# Side-chain swaps in a minibinder against complement C1q-like protein 4

The target is complement C1q-like protein 4 from *Procambarus clarkii*.

Target sequence: MSPRGLIMAALLVISTQQDVTLPTETGFRPRPMVTVSPPTTDSNTTLPALAPGSDVAFTVKKAANLTMTLPATVIFQEVVTNAGEAWHQNSSEFVVPVDGGYFLTFNAVGGNSSDFTMALLKNKVPQVTAYGTLSHFEHSSNSVFLELHRGDVVSLQLQEGMIYDHPFNETYTTFTGFLVYHI

Starting binder: MTGEELFEELITAVLNAYGFDEDDPQAQAIIDRFRDEDGNFSGSYEDMSAFARAMRAYYRARRQ

This is the structural model for those sequences.
Amino acid sequence: MSPRGLIMAALLVISTQQDVTLPTETGFRPRPMVTVSPPTTDSNTTLPALAPGSDVAFTVKKAANLTMTLPATVIFQEVVTNAGEAWHQNSSEFVVPVDGGYFLTFNAVGGNSSDFTMALLKNKVPQVTAYGTLSHFEHSSNSVFLELHRGDVVSLQLQEGMIYDHPFNETYTTFTGFLVYHI
Amino acid sequence: MTGEELFEELITAVLNAYGFDEDDPQAQAIIDRFRDEDGNFSGSYEDMSAFARAMRAYYRARRQ
Repeated sequence: MSPRGLIMAALLVISTQQDVTLPTETGFRPRPMVTVSPPTTDSNTTLPALAPGSDVAFTVKKAANLTMTLPATVIFQEVVTNAGEAWHQNSSEFVVPVDGGYFLTFNAVGGNSSDFTMALLKNKVPQVTAYGTLSHFEHSSNSVFLELHRGDVVSLQLQEGMIYDHPFNETYTTFTGFLVYHI
Repeated sequence: MTGEELFEELITAVLNAYGFDEDDPQAQAIIDRFRDEDGNFSGSYEDMSAFARAMRAYYRARRQ
């Protein structure tokens, strides 16, 4: 559908009435949740994030195959949102700051004439995986809801293949997570 | 993605996390509480949090 690199597979996953199939149907977006925060004198406004009600949220973007050896942690070059300061840019990991239920979703695009396998890890244990087939710049994604505990570490791992991101303005690889409820 | 679509994605992820079939009548009843009169979800964080809490409560009640 749309130029939403984050979205294609996620839309198909959340069609709870349908079993399946990529509907080819929907797309889109303005923002799912929108808040404008005023600037502050203390500049911790890395980004107003997914919602004013979420104490913990991150969105990071822009990753490509920068290493020669797989499996490897997916390294994100840009931080869009880091409410609660729980995304650790140096390691490209989300370190859970409070016990709670979390929604996590990621998107990637495969390289030209390549496949890829990307997993979301909790404490180095795979939870869900996205597979892009051998194609030209195919999108793939997955999402998961996890109850997590403070100190849990979440990251993405490229297990096989090649991912692509545009060197300049467009962005295809993204990773978003947010706290939905405290436990 | 729109807030409605994000909420729909959250619903699927929560059903999967707790192992509920889409046909589970109580799970569907919980989901339906969050539909407006046109059948759409608001996409607000407050509704997503309330939905997930209700589903967690249902999951926990079934395990006891």

All structures and binding effects here are computed rather than measured, and may be mistaken.

## Glu5Ala and Arg56Lys

Q: What happens when the starting binder receives Glu5Ala in helix 1 and Arg56Lys in helix 3?

A: Predicted affinity rises. Position 5 has no steady target contact either way. Lys56 keeps arginine's salt bridge to target Glu147 and its packing against Tyr181, but loses Ile183. The pose shifts, and binder Tyr18 loses its hydrogen bond to target Glu147. These contacts do not explain the gain, and neither swap can be credited alone. Both carry forward into the parent sequence, the baseline for comparison.

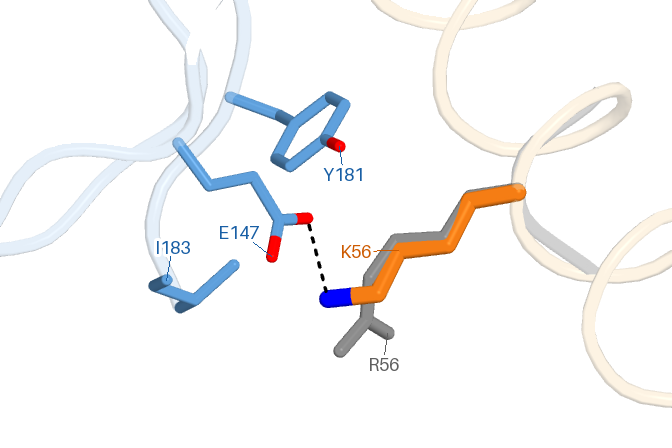
Arg56Lys, with the old side chain gray, the new one orange, and target Glu147, Tyr181 and Ile183 blue. Here and below, any dashes link polar atoms that lie close in one sampled model; only those that persist from model to model count as bonds in the text.

## Ala13Trp

Q: How does Ala13Trp, in helix 1, compare with the parent sequence?

A: Predicted affinity falls sharply. Ala13 sits against target Phe103, Val144 and Phe145, whereas the mutant cannot be placed reliably. A space that suits a methyl group probably cannot hold an indole ring. Alanine stays.

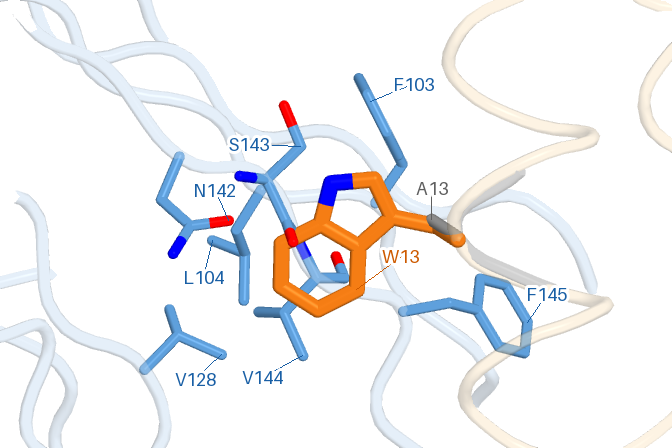
Ala13Trp beside target Phe103, Val144 and Phe145.

## Ala13Met and Ala17Trp

Q: What follows from pairing Ala13Met with Ala17Trp, one helical turn along?

A: The pair is computed to be strongly unfavorable and is dropped. Both alanines touch target Phe145, and without them no dependable pose emerges. Crowding at position 13 is again plausible, but the two effects cannot be separated.

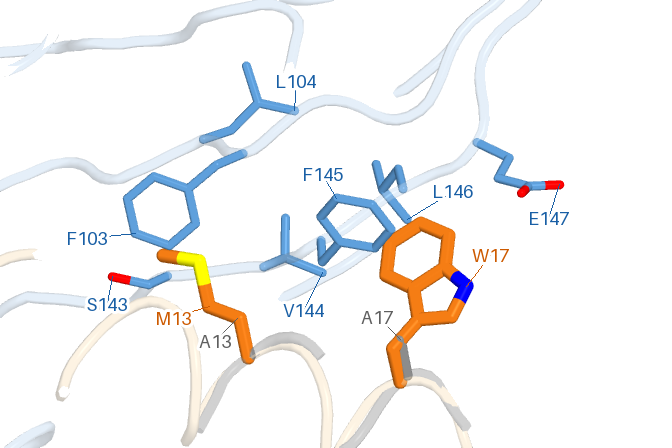
Ala13Met and Ala17Trp near target Phe103, Phe145 and Leu146.

## Glu9Arg and Tyr45Arg

Q: What do Glu9Arg in helix 1 and Tyr45Arg in helix 3 do together?

A: Predicted affinity falls, and the binder adopts a different pose. Arg9 still touches target Phe103, adds Ile14, and trades a hydrogen bond to Ser143 for bonds to Thr105 and Asn107. Binder Tyr45 lies against target Pro52, Gly53, Ser54 and Val180 and hydrogen-bonds to the backbone of Leu179 and Val180. Arg45 instead touches target Phe178 and forms a salt bridge with Asp55. The new polar contacts apparently cannot repay the losses, and neither swap is kept.

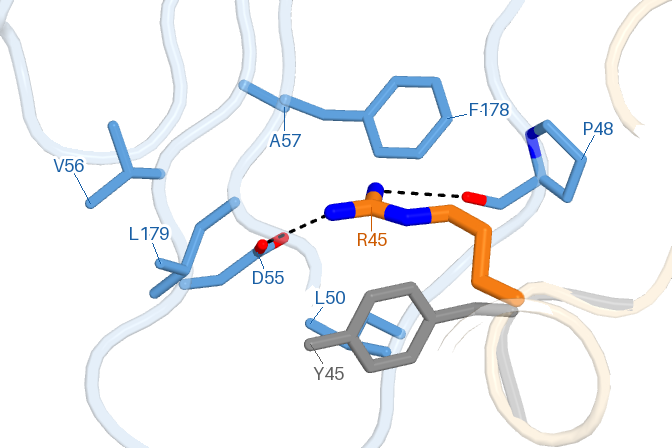
Tyr45Arg with target Asp55, Phe178 and Leu179.

## Met1Asn and Tyr45Leu

Q: How does the binder fare with Met1Asn at its N-terminus, plus Tyr45Leu?

A: Predicted affinity is about unchanged. Asn1 loses methionine's contact with target Leu50, while Leu45 rests against target Ser54 and Phe178 without tyrosine's hydrogen bonds. In the shifted pose, binder Lys56 also leaves target Tyr181. Hydrophobic packing may be enough at position 45, but the parent sequence stands.

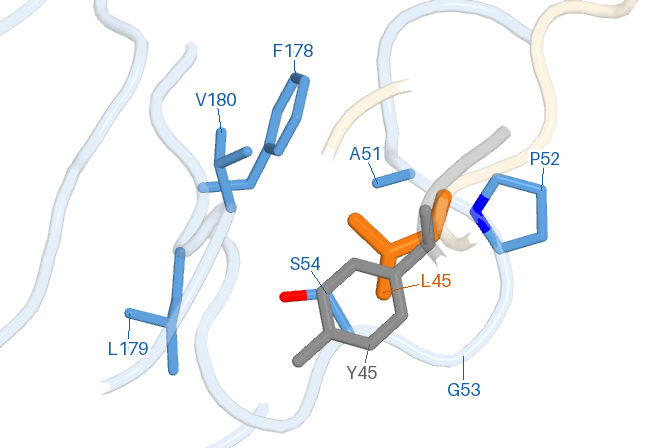
Tyr45Leu among target Ser54, Phe178 and Val180.

## Ala52Lys and Lys56Arg

Q: What is the effect of Ala52Lys with Lys56Arg, both in helix 3?

A: Predicted affinity falls steeply. In the parent sequence, which is retained, both positions touch target Tyr181; the mutant has no trustworthy pose. Since the starting binder accommodates Arg56, the likelier cause is a long, charged lysine in alanine's small space, though that swap is not tested alone.

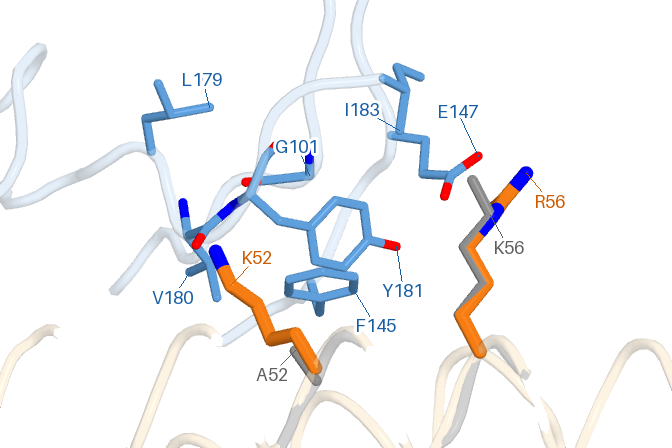
Ala52Lys and Lys56Arg near target Glu147 and Tyr181.

## Lys56Ser

Q: What does Lys56Ser do on its own?

A: It is computed to be highly unfavorable. Ser56 touches and hydrogen-bonds to target Tyr181, but the salt bridge to Glu147 is gone. As the pose shifts, binder Leu10 reaches target Val180, and binder Tyr18 gains target Phe145 and a hydrogen bond to Glu147. These additions do not compensate, suggesting that the positive charge shared by lysine and arginine matters. Lysine stays.

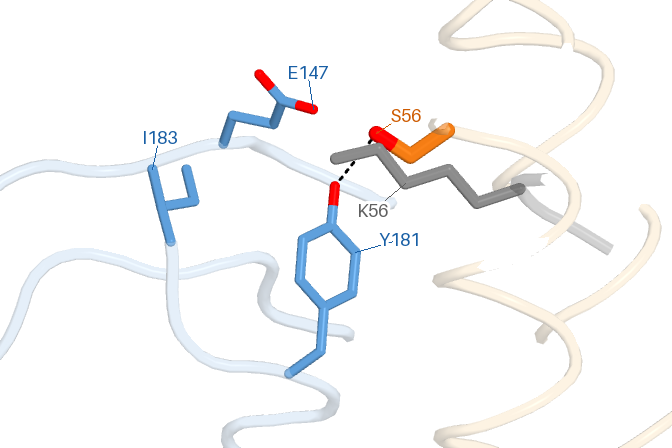
Lys56Ser with target Glu147, Tyr181 and Ile183.

## Leu10Ile

Q: How does Leu10Ile, in helix 1, affect the design?

A: Predicted affinity falls, so leucine is kept. Leu10 contacts target Phe103 and Phe145, while Ile10 contacts Phe103 and Phe178 in a shifted pose. The two are equal in size, but isoleucine branches nearer the backbone and may fit this aromatic surface less well.

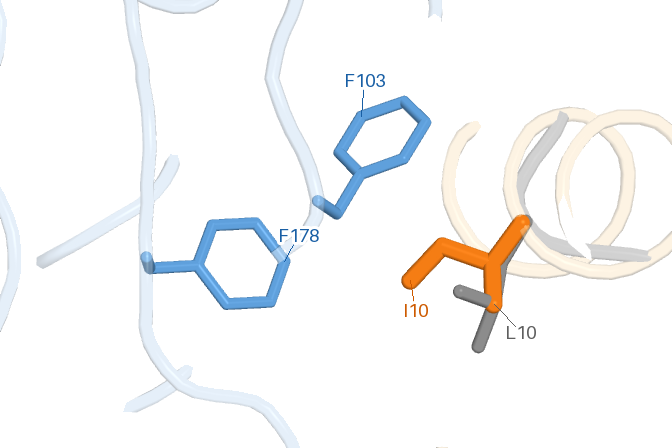
Leu10Ile beside target Phe103 and Phe178.

## Met1Gln and Ala13Pro

Q: What comes of combining Met1Gln with Ala13Pro?

A: The mutant is computed to be very unfavorable and is discarded. Met1 normally touches target Leu50, and Ala13 the patch around target Val144, but now no reliable pose is found. Proline lacks the backbone NH that a helix uses for hydrogen bonding, so it probably distorts helix 1. A contribution from Gln1 cannot be excluded.

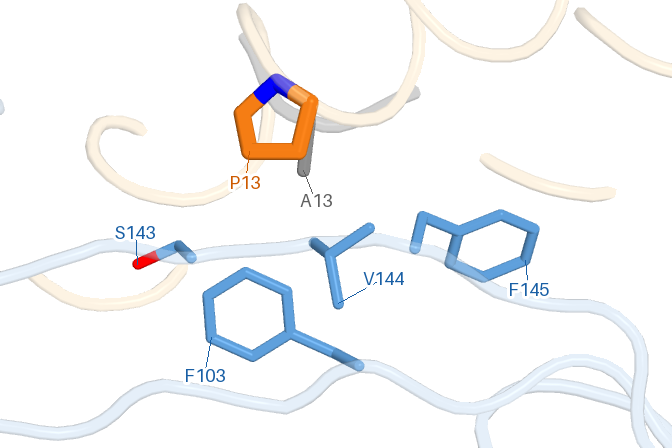
Ala13Pro near target Phe103, Val144 and Phe145.

## Tyr45Gln

Q: How does helix 3 take Tyr45Gln?

A: Predicted affinity falls a long way, and tyrosine stays. In a different pose, Gln45 hydrogen-bonds to the backbone of target Val180 but loses the ring's packing and the bond to Leu179. One hydrogen bond seems a poor substitute for a broad nonpolar surface.

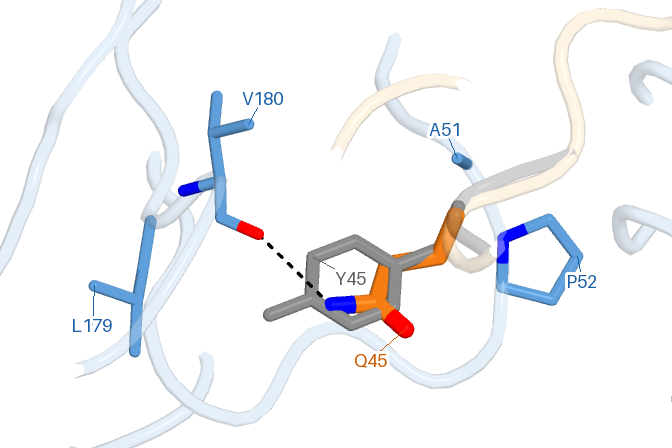
Tyr45Gln with target Pro52, Leu179 and Val180.

## Tyr45Glu

Q: What about Tyr45Glu at the same position?

A: This swap is computed to be strongly unfavorable and is not adopted. No credible pose remains from which to read contacts. A carboxylate is costly to remove from water, and it probably suits tyrosine's site by target Pro52 and Val180 poorly.

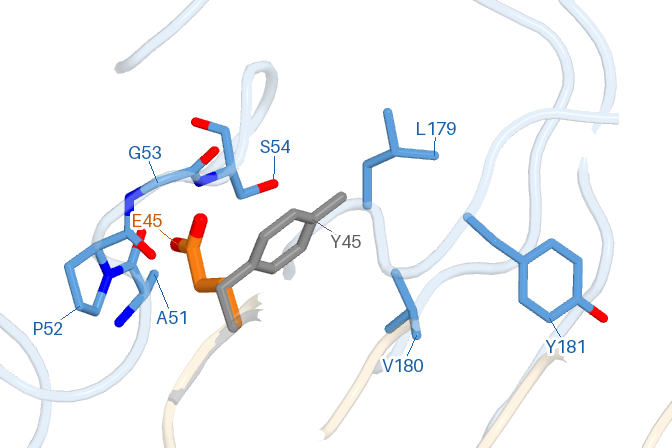
Tyr45Glu among target Pro52, Ser54 and Val180.

## Leu6Lys and Glu9Phe

Q: What happens with Leu6Lys and Glu9Phe, both in helix 1?

A: Predicted affinity falls heavily, so neither is kept. Leu6 covers target Phe103 and Phe178, while Glu9 touches target Phe103 and hydrogen-bonds to Ser143. The mutant's placement is uncertain. Putting a charge against aromatic rings, losing the hydrogen bond, or both could be responsible.

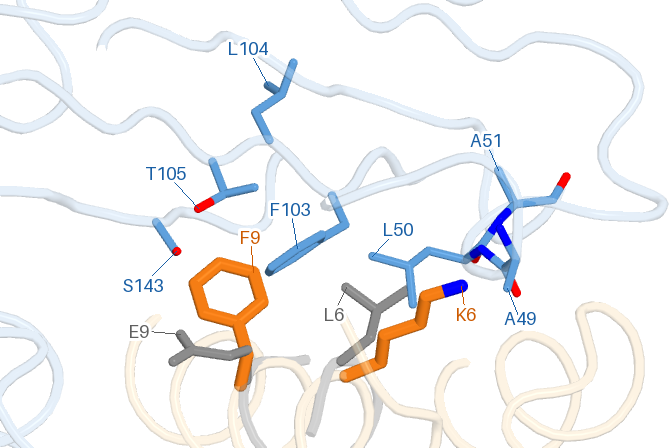
Leu6Lys and Glu9Phe near target Leu50, Phe103 and Ser143.

## Leu10Val and Ala13Gly

Q: How does a mutant carrying Leu10Val and Ala13Gly compare?

A: It is computed to be far less favorable and is set aside. Both original residues meet target Phe103 and Phe145, and the smaller pair yields no convincing pose. Trimming them may leave gaps, and glycine may also loosen the helix; their shares are unknown.

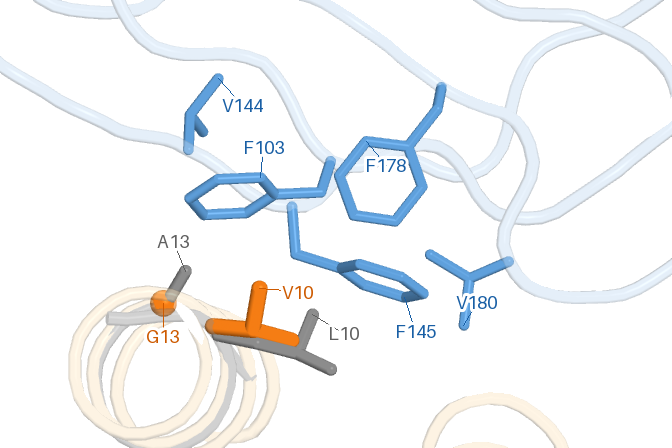
Leu10Val and Ala13Gly with target Phe103, Val144 and Phe145.

## Tyr45Phe

Q: What does Tyr45Phe, which removes the ring's hydroxyl, change?

A: Predicted affinity holds roughly level. The pose shifts and both backbone hydrogen bonds disappear, yet Phe45 still lies against target Pro52, Gly53, Ser54 and Val180. Together with the leucine result, this suggests that nonpolar packing matters more here than hydrogen bonding. The parent sequence keeps Tyr45.

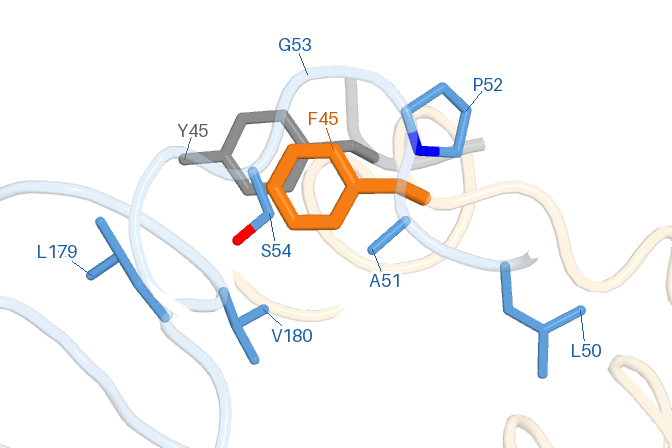
Tyr45Phe beside target Pro52, Gly53, Ser54 and Val180.

## Arg53Ala

Q: What is the result of Arg53Ala in helix 3?

A: Predicted affinity falls sharply, and arginine is retained. Arg53 leans on target Tyr181, which Ala53 only grazes. The pose shifts, and binder Leu10 loses target Phe145. Arginine makes no salt bridge here, so its value probably lies in the packing surface of its long side chain.

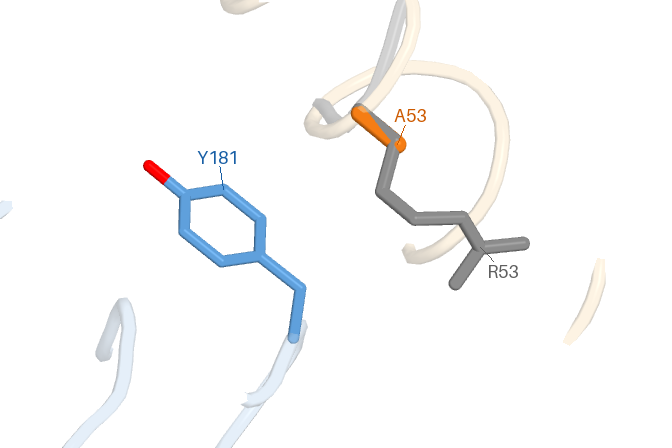
Arg53Ala next to target Tyr181.

## Ala17Phe

Q: How does Ala17Phe in helix 1 turn out?

A: Predicted affinity rises, and the swap joins the parent sequence. Ala17 touches only target Phe145, whereas Phe17 also reaches Leu146 and Glu147. The pose shifts and binder Leu10 loses target Phe145, but the ring's wider coverage appears to outweigh that. Position 17 can therefore take bulk, so the earlier Ala13Met and Ala17Trp result may reflect Met13 or tryptophan's greater size.

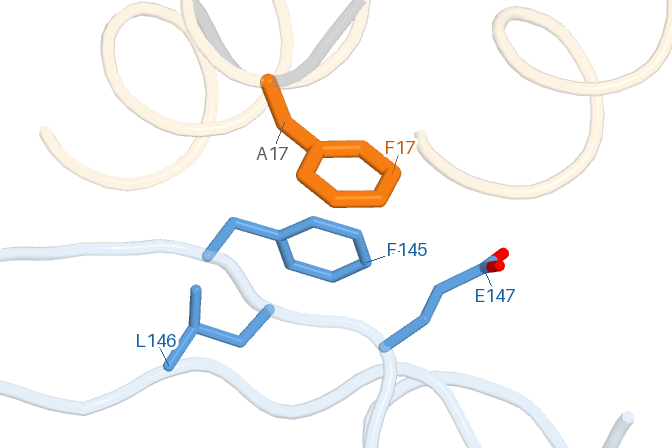
Ala17Phe with target Phe145, Leu146 and Glu147.

## Glu5Ala, Arg56Lys and Ala17Phe together

The best design carries these three swaps. Its interface is modelled with confidence, and its predicted affinity is far above the starting binder's.

Final binder: MTGEALFEELITAVLNFYGFDEDDPQAQAIIDRFRDEDGNFSGSYEDMSAFARAMKAYYRARRQ

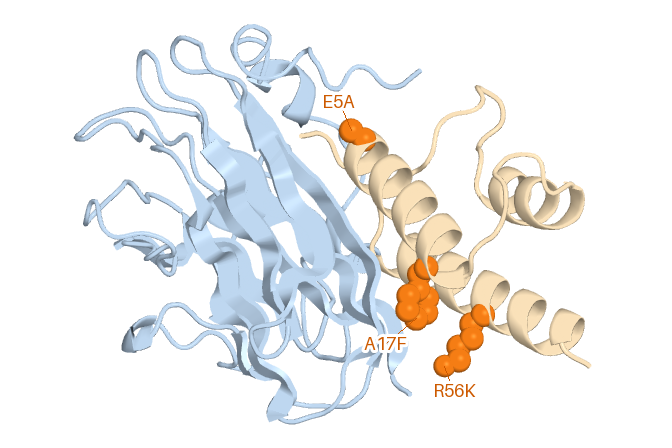
The final complex, with the target pale blue, the binder pale orange, and the side chains from Glu5Ala, Ala17Phe and Arg56Lys as orange spheres.

## What this target wants

The predictions favor nonpolar coverage of the target's strand residues Phe103, Phe145, Phe178 and Tyr181. On binder helix 1, that means leucines at 6 and 10, a small alanine at 13 and phenylalanine at 17, with Glu9 hydrogen-bonding to target Ser143.

On helix 3, they favor tyrosine, phenylalanine or probably leucine at 45, and apparently a small residue at 52. They also favor the long Arg53 against target Tyr181 and a positive charge at 56 facing target Glu147.

They disfavor charged or strongly polar residues at binder position 45, isoleucine at 10, tryptophan at 13, and short side chains at 53 or 56. Methionine, proline or glycine at 13 and lysine at 6 or 52 also look risky, though that evidence comes only from paired swaps.